Target, the putative monooxygenase YcnE: MIKIIAKNFVKKDKIEEVLKLSKELVEATVKEEGCISYEMYQDVKDNTILTMIETWENKETLTLHSQSEHFQRIVPTMSVFMEKPTEMNVYNKVL

Starting antibody Fv: VH: EVQLQQSGVELVRAGSSVKMSCKASGYTFTEYFMNWVKQRPGQGLEWIGYNDLLIDTTTYNEKFKGKTTLTVDKSSNTAYMQLRSLTSEDSAVYFCARASRFPGPGYFEYWGQGTTLTVSS VL: DIQMTQIPSSLSASLGDRVSISCRASQDIYKNLNWYQQKPDGTIKLLIYFASSLQSGVPSRFSGSGSGTDYSLTISNLEQEDIATYFCQQLFKVPLTFGGGTKLEIK

Backbone model:
């Protein structure tokens, strides 16, 4: 079981566009085999920080996610709206 | 500064194996993808596959699965490509290329200088 | 597999000219298209990502456009250093695939 925390730093004037694209991404991703959870959170102190918190059964299902049609169609579009590169941390579940 | 330094020219006999290297510096090696690309003389580019260094997975172009093995050594920040059962069709320049996680593994932001392989009978 | 058809295969132009290179995908790739430059010494660098976004450090005389299946790279005010082979590449689906290349020469 793998936990992903992906912090996105969105350009100030692009928050609504990223939220719209993220909604489509979430709706498709939760249907994938091996997706346990896939939810976006907005930082309470800085509304330009949108964090995807993900749980995947294993690294193989995470790899298939990154190669999926919806990922490759949507994520590159969102990357153009970012102020800086996404900060991504990967965790194994230990408890 | 990001650098990918590839191993030198290889001249090898048909039927043997070769292992070439791509040493990375100037960034956190384990946060990216490492791709390999083949270019035959006077021809275009073919993608071979990548290692995802963050989750330790490997993805191959099906065309190359029986031909290649892609490995990494995290302690030396080095990626390796082994080619087996060499034929003249394997004579080419081989590039390593680092890709960012966003926009994705096909975003070849930095390239090595290439390793020339010549297979002789 | 997604086939990338790149036209022309070679191109000859004068300094200061404006040139365009075409790239067609066999299916919609949703702007998942990059352009690379390979210099005569064999070195490769990224020019354009996501069809139209300029990579850091690349001169603004390079531009990309397109959507769906049809994409182009345009070089304005051609300079001597632009002598190279140019490749398009789709990153929408594995296997990642490249166009056949366009060799640009200066008259």
């Amino acid at each position: 079981m793998i936990k992903i925390i992906a912090k996105n730093f969105v350009k100030k004037d692009k928050i609504e566009e990223v939220l719209k694209l993220s909604k489509e991404l979430v709706e498709a991703t939760v249907k994938e085999e091996g997706c346990i959870s896939y939810e976006m959170y907005q930082d309470v102190k800085d509304n330009t920080i949108l964090t995807m918190i993900e749980t995947w059964e294993n690294k193989e299902t995470l790899t298939l996610h990154s190669q999926s049609e919806h990922f490759q169609r949507i994520v590159p579009t969102m990357s153009v709206f970012m102020e800086k590169p996404t900060e991504m941390n990967v965790y194994n579940k230990v408890l | 500064e990001v650098q990918l330094q590839q191993s030198g020219v290889e001249l090898v006999r048909a039927g043997s194996s070769v292992k070439m290297s791509c040493k990375a510096s100037g960034y956190t090696f384990t946060e990216y993808f490492m791709n390999w690309v083949k270019q035959r003389p006077g021809q275009g580019l073919e993608w071979i596959g990548y290692n995802d260094l963050l989750i330790d997975t490997t993805t191959y172009n099906e065309k190359f699965k029986g031909k290649t093995t892609l490995t990494v050594d995290k302690s030396s920040n080095t990626a390796y490509m082994q080619l087996r059962s060499l034929t003249s069709e394997d004579s080419a320049v081989y590039f390593c290329a680092r890709a960012s996680r966003f926009p994705g593994p096909g975003y070849f932001e930095y390239w090595g200088q290439g390793t020339t392989l010549t297979v002789s009978s | 597999d997604i086939q990338m058809t790149q036209i022309p295969s070679s191109l000859s132009a004068s300094l200061g000219d404006r040139v365009s290179i075409s790239c067609r995908a066999s299916q919609d790739i949703y702007k998942n298209l990059n352009w690379y430059q390979q210099k005569p010494d064999g070195t490769i660098k990224l020019l354009i990502y996501f069809a139209s976004s300029l990579q850091s450090g690349v001169p603004s005389r390079f531009s990309g456009s397109g959507s769906g299946t049809d994409y182009s790279l345009t070089i304005s005010n051609l300079e001597q250093e632009d002598i190279a082979t140019y490749f398009c590449q789709q990153l929408f689906k594995v296997p990642l695939t490249f166009g056949g290349g366009t060799k640009l020469e200066i008259k």

The site comprised a helical stretch of the target from Lys59 to Val80, the loop that follows, and a strand bearing Met88 and Val90. At the start, CDR-H2 lay against Lys59, Leu62, Thr63, Gln67 and the strand, and CDR-H3 reached Val75, Pro76, Thr86 and Met88. The light chain met the helical surface from Gln67 to Val80.

Binder residues are marked VH or VL, and all others belong to the target. Numbering runs sequentially along each chain and follows no antibody scheme. All structures and outcomes here were computed, and none has been checked at the bench.

## Variant 1: VH 33, 102 and 103

VH Phe33Tyr/Phe102Tyr/Pro103Phe was expected to raise affinity for the target. VH Phe102 had rested against Val75, Thr86 and Met88, whereas the tyrosine lay on Pro85 and hydrogen-bonded to Ser79 through its own backbone. VH Phe103 kept the proline's contact with Pro76 and added Ser79, while VH 33 made no lasting contact either way.

Broader coverage around Ser79 may have outweighed the loss of the VH Ile55–Lys59 and VL Val94–Gln67 contacts, though no single edit could be credited. This became the parent sequence.

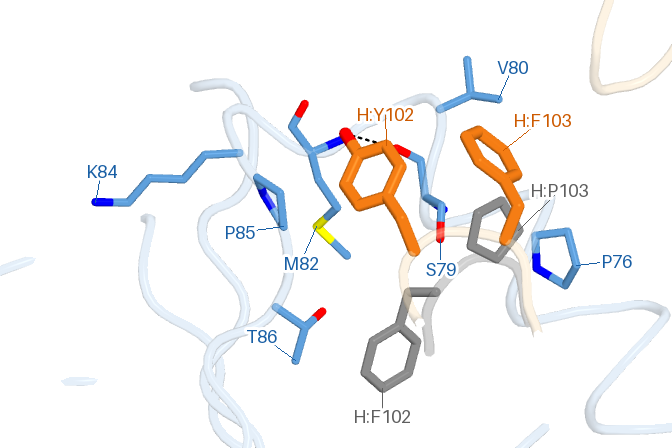
VH Phe102Tyr/Pro103Phe near Pro76, Ser79 and Pro85, with old side chains gray, new ones orange and target residues blue. Here and below, any dashes link polar atoms that lie close in one sampled model; a bond that most other predictions lack is treated as absent in the text.

## Variant 2: VH 59, VL 30 and 92

For VH Thr59Asn with VL Tyr30Gln/Phe92Lys, predicted binding weakened sharply, and the complex could not be modelled reliably. In the parent sequence, VH Thr59 had hydrogen-bonded to Gln67, VL Tyr30 had lain against Arg73, and VL Phe92 had covered Glu69, Gln72 and Arg73. Aromatic rings suit the flat guanidinium and long stem of an arginine, so removing both was plausibly costly.

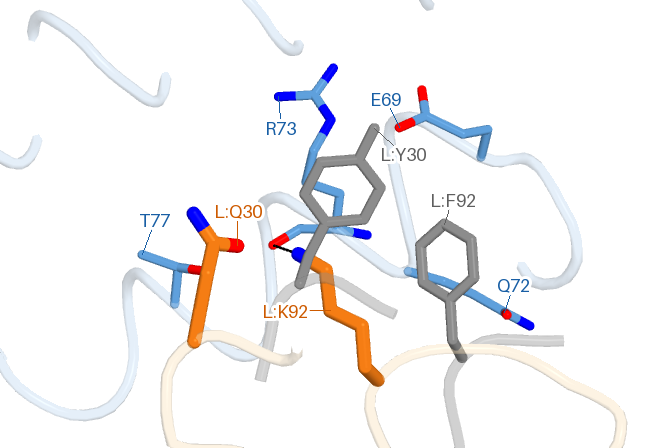
VL Phe92Lys/Tyr30Gln beside Glu69, Gln72 and Arg73.

## Variant 3: VH 102 and VL 92

With VH Tyr102Ile and VL Phe92His, modelled affinity fell steeply. No dependable pose emerged, so the new contacts were unknown. The edits replaced a tyrosine at Ser79 and Pro85 with a β-branched residue, and put a smaller, more polar ring opposite Glu69, Gln72 and Arg73. Either could have been responsible.

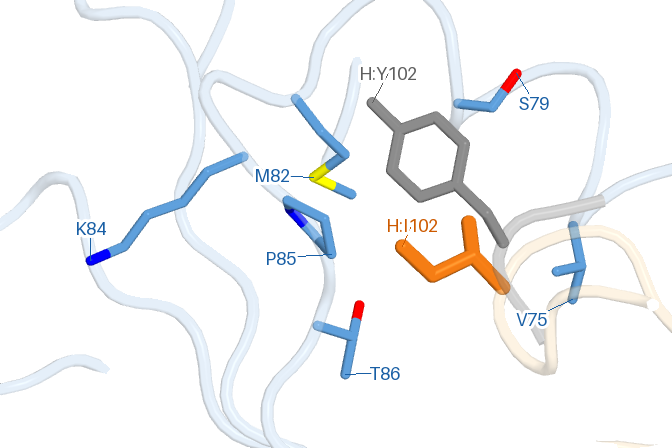
VH Tyr102Ile near Ser79, Lys84 and Pro85.

## Variant 4: VL 30 and 32

VL Tyr30Lys/Asn32Ala was expected to lower affinity considerably. The lysine lay against Glu69, leaving the tyrosine's partner Arg73, and the alanine could not reproduce the asparagine's hydrogen bond to the Gln72 backbone. VL Phe92 also lost Gln72, and VH Tyr102 lost its backbone bond to Ser79. Neither the nearby opposite charge nor a restored VL Val94–Gln67 contact appeared to compensate.

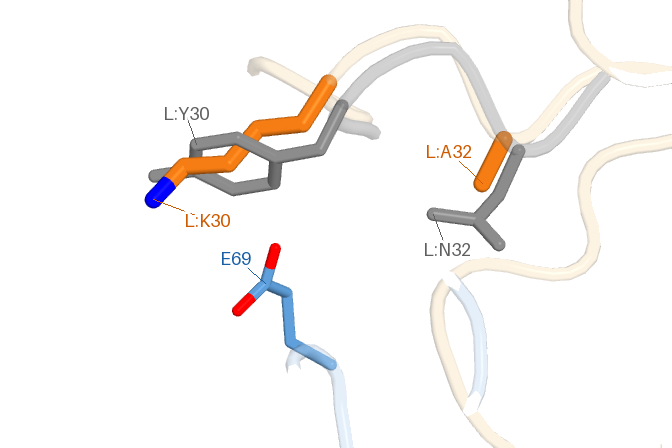
VL Asn32Ala/Tyr30Lys near Glu69, with the old binder laid onto the new pose.

## Variant 5: VH 108 and VL 53

For VH Phe108Glu with VL Ser53Tyr, the predicted strength of binding grew. VL Ser53 had made no stable contact, but the tyrosine reached Val80, a hydrophobic side chain already touched by VL Phe50. Covering more of that valine was the simplest explanation. VH 108 stayed off the target before and after, although an indirect effect on CDR-H3 could not be excluded. Both edits entered the parent sequence.

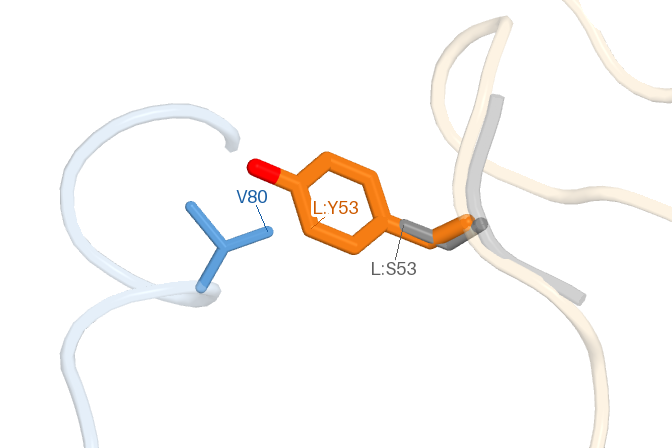
VL Ser53Tyr beside Val80.

## Variant 6: VH 55 and 101

With VH Ile55Tyr/Arg101Trp, computed affinity worsened, and the Fv adopted a different pose. VH Ile55 had nestled against Leu62 and Val90, with a backbone hydrogen bond to Lys59, whereas the tyrosine bonded to Asn92. VH Arg101 had only grazed Met88, but the tryptophan took over Lys59, Leu62 and Val90. The larger rings may have been accommodated only by shifting to a poorer overall fit.

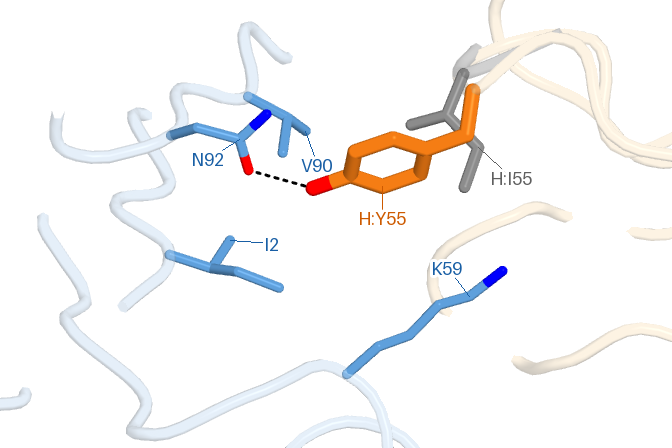
VH Ile55Tyr near Lys59, Val90 and Asn92, with the old binder laid onto the new pose.

## Variant 7: VH 50 and 102, VL 32

VH Tyr50Ala/Tyr102Asp with VL Asn32Gln was expected to reduce affinity greatly. The alanine gave up the hydrogen bond from VH Tyr50 to Gln67. In the current parent sequence, VH Tyr102 had spread across Ser79, Met82, Lys84 and Pro85, bonding to the Ser79 and Lys84 backbones. The aspartate retained only the bond from its own backbone to Ser79, and was presumably too short and polar to cover the loop.

VL Gln32 still bonded to the Gln72 backbone and touched Pro76, but lost the asparagine's additional bond to the Gln72 side chain.

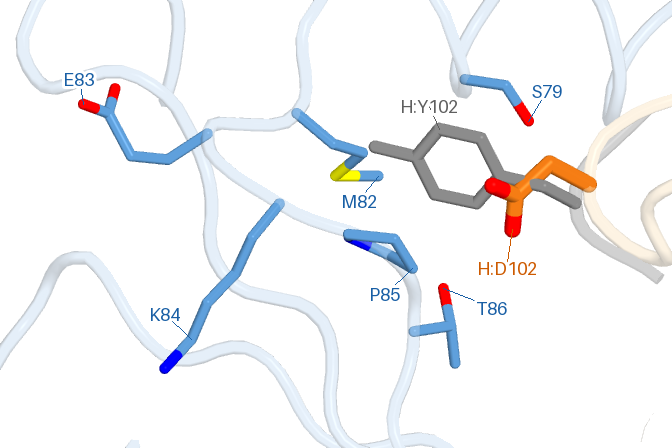
VH Tyr102Asp beside Ser79, Met82, Lys84 and Pro85.

## Variant 8: VH 55 and VL 92

For VH Ile55Leu with VL Phe92His, predicted binding dropped markedly, leaving no trustworthy pose. Leucine preserved the hydrophobic character that had faced Leu62 and Val90, though with different branching. VL Phe92His had also appeared in variant 3, which made the loss of phenylalanine at Glu69, Gln72 and Arg73 the stronger suspect, without isolating it.

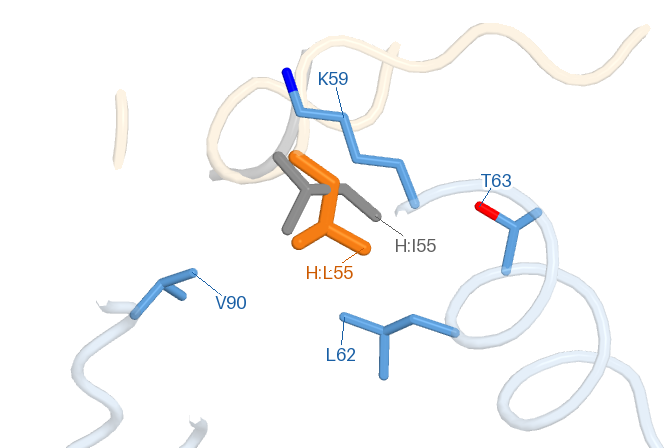
VH Ile55Leu near Lys59, Leu62 and Val90, with the variant laid onto the earlier design's pose.

## Variant 9: VH 102 and VL 50

With VH Tyr102Leu and VL Phe50Leu, modelled affinity was roughly maintained. VH Leu102 kept the backbone bond to Ser79 and the contact with Pro85, but gave up the tyrosine's other loop interactions. VL Leu50 held Pro76 while losing Thr77 and Val80, and VH Phe103 also left Val80. The thinner contacts did not explain the unchanged result, but a ring was apparently dispensable at both edited positions. The parent sequence was retained.

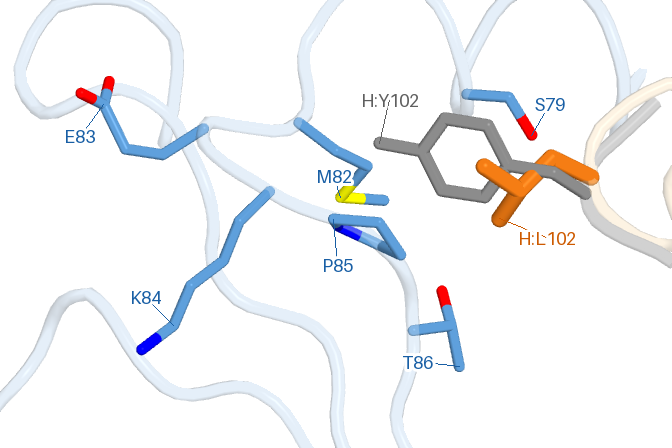
VH Tyr102Leu beside Ser79, Lys84 and Pro85.

## Variant 10: VH 50 and 57, VL 91

VH Tyr50His/Thr57Gln with VL Leu91Asn was expected to lower affinity severely, and its pose was too uncertain to interpret. VH Tyr50 had bonded to Gln67, VH Thr57 had bonded to Thr63 while touching Lys59, and the VL Leu91 backbone had bonded to Gln72. The new VH side chains could form hydrogen bonds too, but one was shorter and the other longer, which may have misplaced their polar groups.

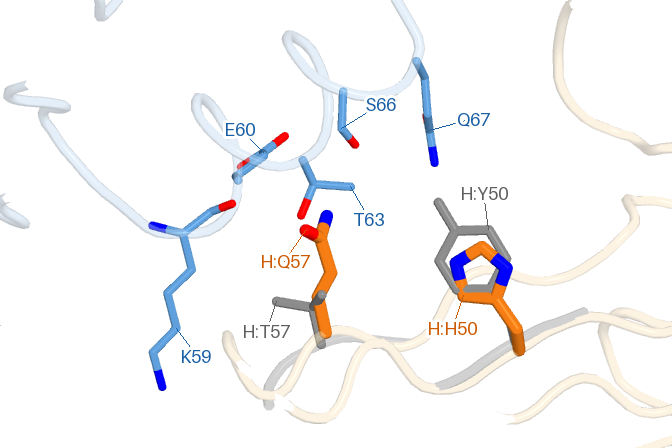
VH Thr57Gln/Tyr50His near Lys59, Thr63 and Gln67, with the variant laid onto the earlier design's pose.

## Variant 11: VH 103, VL 30 and 32

For VH Phe103Asp with VL Tyr30Trp/Asn32His, predicted binding was far weaker, again without a reliable pose. VH Phe103 had covered Pro76, Ser79 and Val80, a largely nonpolar surface with little to offer a carboxylate. The VL edits also enlarged both the ring against Arg73 and the residue bonded to Gln72, so crowding was another possible cause.

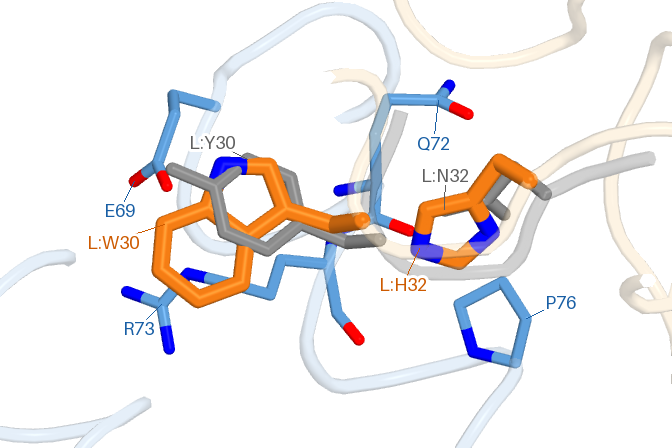
VL Asn32His/Tyr30Trp beside Gln72, Arg73 and Pro76.

## Variant 12: VL 50 and 91

With VL Phe50Tyr/Leu91Val, computed affinity declined. The tyrosine kept Pro76 and Val80 and turned the contact with Thr77 into a hydrogen bond. VL Val91 merely brushed Gln72, where the leucine's backbone had bonded to it. A new hydrogen bond must repay the cost of shedding water, and this one may not have done so, though the valine could equally have caused the decline.

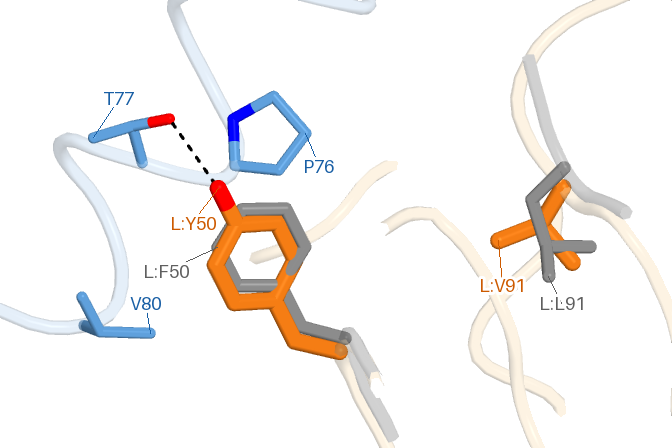
VL Phe50Tyr/Leu91Val with Pro76, Thr77 and Val80.

## Variant 13: VH 50 and VL 50

VH Tyr50Phe with VL Phe50Lys was expected to cost a great deal of affinity. Without its hydroxyl, VH 50 lost the bond to Gln67 and scarcely reached it. VL Lys50 kept Pro76, Thr77 and Val80 and bonded to Thr77, but brought a charge to a mostly nonpolar patch.

VL Asn32 gained Pro76, while the VH Thr57–Thr63 bond disappeared, as did the VH Tyr102–Ser79 and VH Phe103–Pro76 packing. That spread suggested a loosening across the interface.

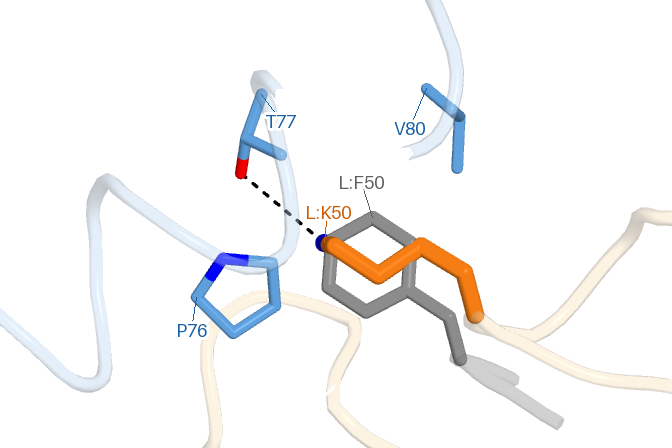
VL Phe50Lys against Pro76, Thr77 and Val80.

## Variant 14: VH 59 and VL 32

For VH Thr59Ser with VL Asn32Leu, the predicted strength of binding shrank drastically, and no convincing pose was found. Serine retained the hydroxyl with which VH Thr59 had bonded to Gln67. Leucine, although close to asparagine in shape, had no amide to offer Gln72, making it the likelier cause.

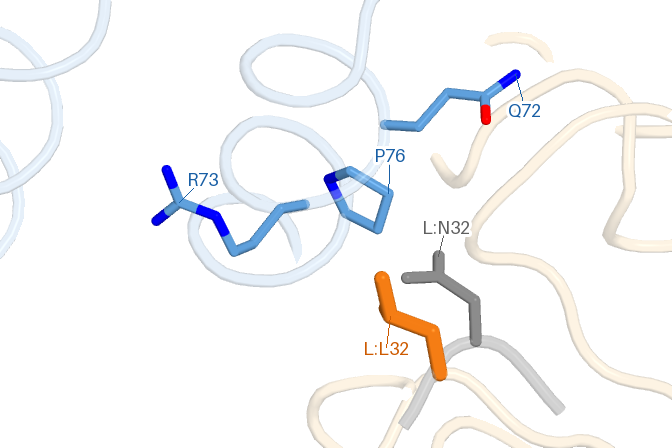
VL Asn32Leu near Gln72, Arg73 and Pro76.

## Variant 15: VH 50 and 103

With VH Tyr50Phe/Phe103Arg, modelled affinity worsened greatly. VH Phe50 again lost the bond to Gln67. The arginine only skimmed Pro76 and Ser79 and missed Val80, all of which the phenylalanine had covered. Neighboring VH Tyr102 lost its bonds to Ser79 and its contact with Met82, while VL Asn32 gained Pro76. As in variant 11, a charge at VH 103 seemed poorly matched, although the missing hydroxyl might have sufficed.

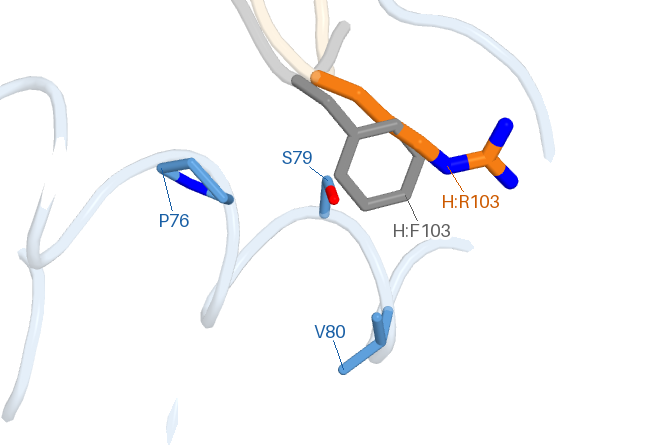
VH Phe103Arg beside Pro76, Ser79 and Val80.

## Variant 16: VH 54 and VL 32

VH Leu54Tyr with VL Asn32Ser was expected to lower affinity substantially. VH Leu54 had sat against Met88 and Val90, while the tyrosine bonded to their backbones and lay along Asn89 and Val90. The shorter VL Ser32 lost its bonds to Gln72, and VH Tyr102 lost Met82, its packing with Lys84 and its bond to the Ser79 backbone. The new bonds at the strand apparently could not offset these losses.

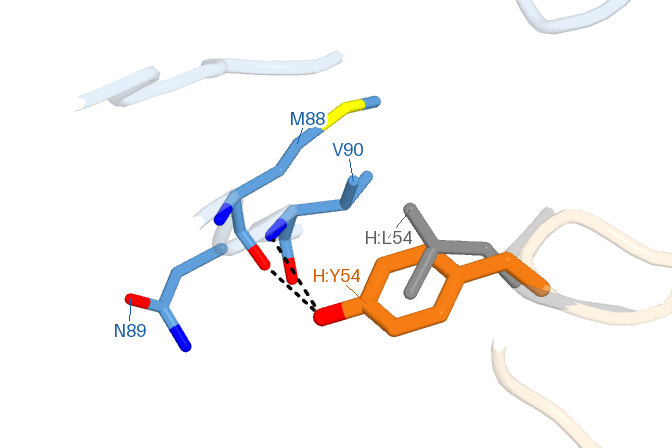
VH Leu54Tyr along Met88, Asn89 and Val90.

## Variant 17: VL 50 and 53

For VL Phe50Val/Tyr53Asn, predicted binding weakened. The valine kept Pro76 and Val80 but lost Thr77, and the asparagine still touched Val80, from which VH Phe103 withdrew. VH Tyr107 gained Pro76, and VH Ile55 traded its backbone bond to Lys59 for packing. Shrinking both residues probably left Val80 less well covered, consistent with the suggested role of VL Tyr53 in variant 5.

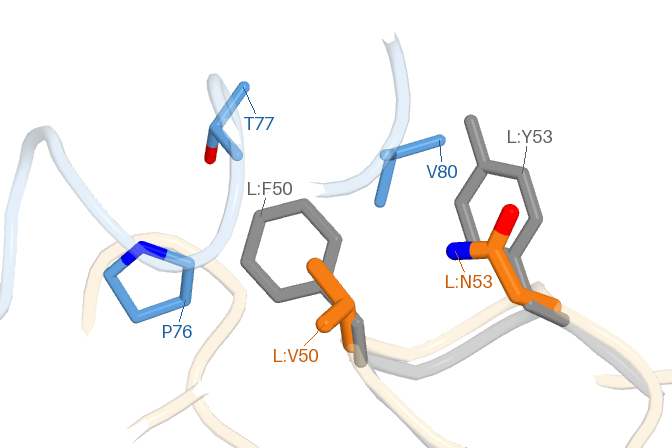
VL Phe50Val/Tyr53Asn near Pro76, Thr77 and Val80.

## Variant 18: VH 99 and VL 91

With VH Ala99Arg and VL Leu91Ala, computed affinity improved. VH 99 had no persistent target contact in either form, and VL Ala91 lost the backbone bond to Gln72, so the edited residues' own contacts did not explain the gain.

CDR-H3, however, settled differently. VH Tyr102 left Ser79 for Val75 and Met88, and VH Pro105 reached Met82. Either edit may have indirectly favored this more hydrophobic fit, and both were carried forward.

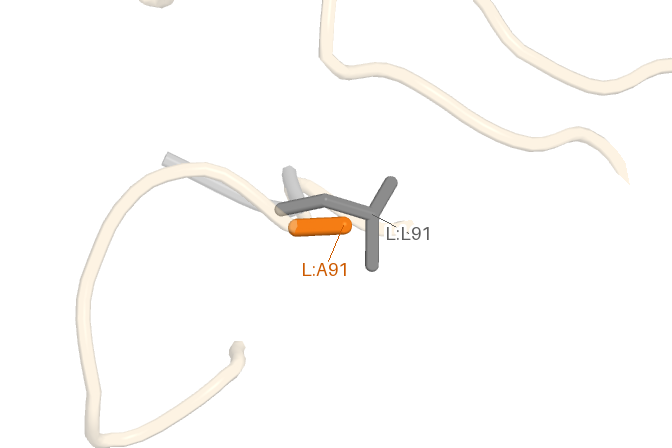
VL Leu91Ala, with no target residue close enough to be drawn.

## The resulting design

Variant 18 was the best overall, with a confidently modelled interface and predicted binding far stronger than at the start. It combined VH Phe33Tyr/Ala99Arg/Phe102Tyr/Pro103Phe/Phe108Glu with VL Ser53Tyr/Leu91Ala.

Final sequence: VH: EVQLQQSGVELVRAGSSVKMSCKASGYTFTEYYMNWVKQRPGQGLEWIGYNDLLIDTTTYNEKFKGKTTLTVDKSSNTAYMQLRSLTSEDSAVYFCARRSRYFGPGYEEYWGQGTTLTVSS VL: DIQMTQIPSSLSASLGDRVSISCRASQDIYKNLNWYQQKPDGTIKLLIYFASYLQSGVPSRFSGSGSGTDYSLTISNLEQEDIATYFCQQAFKVPLTFGGGTKLEIK

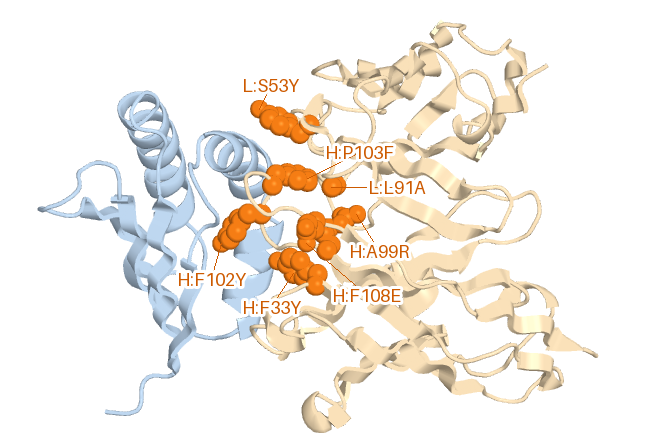
The final complex, with the target pale blue, the binder pale orange and side chains that differ from the start as orange spheres.

## What the target wants

Every variant combined edits, so the preferences at individual positions were inferences. The predictions favored keeping the original polar contacts: VH Tyr50 and VH Thr59 at Gln67, VH Thr57 at Thr63, and VL Asn32 at Gln72. Every variant that altered one of these fared far worse, even with a conservative replacement. They likewise favored VL Tyr30 and VL Phe92 around Arg73, and aliphatic VH Leu54 and VH Ile55 against Leu62, Met88 and Val90.

Across Val75 to Met88, the predictions favored broad, uncharged side chains: VH Tyr102, VH Phe103, VL Phe50 and VL Tyr53, with VH Pro105 against the loop. Leucine was tolerated at VH 102 and VL 50, and a small alanine suited VL 91 alongside VH Arg99. The changes to avoid, on these predictions, were charges at VH 102, VH 103 or VL 50, bulky rings at VH 55 and VH 101 together, and any new hydrogen bond gained at the expense of those to Gln67 and Gln72.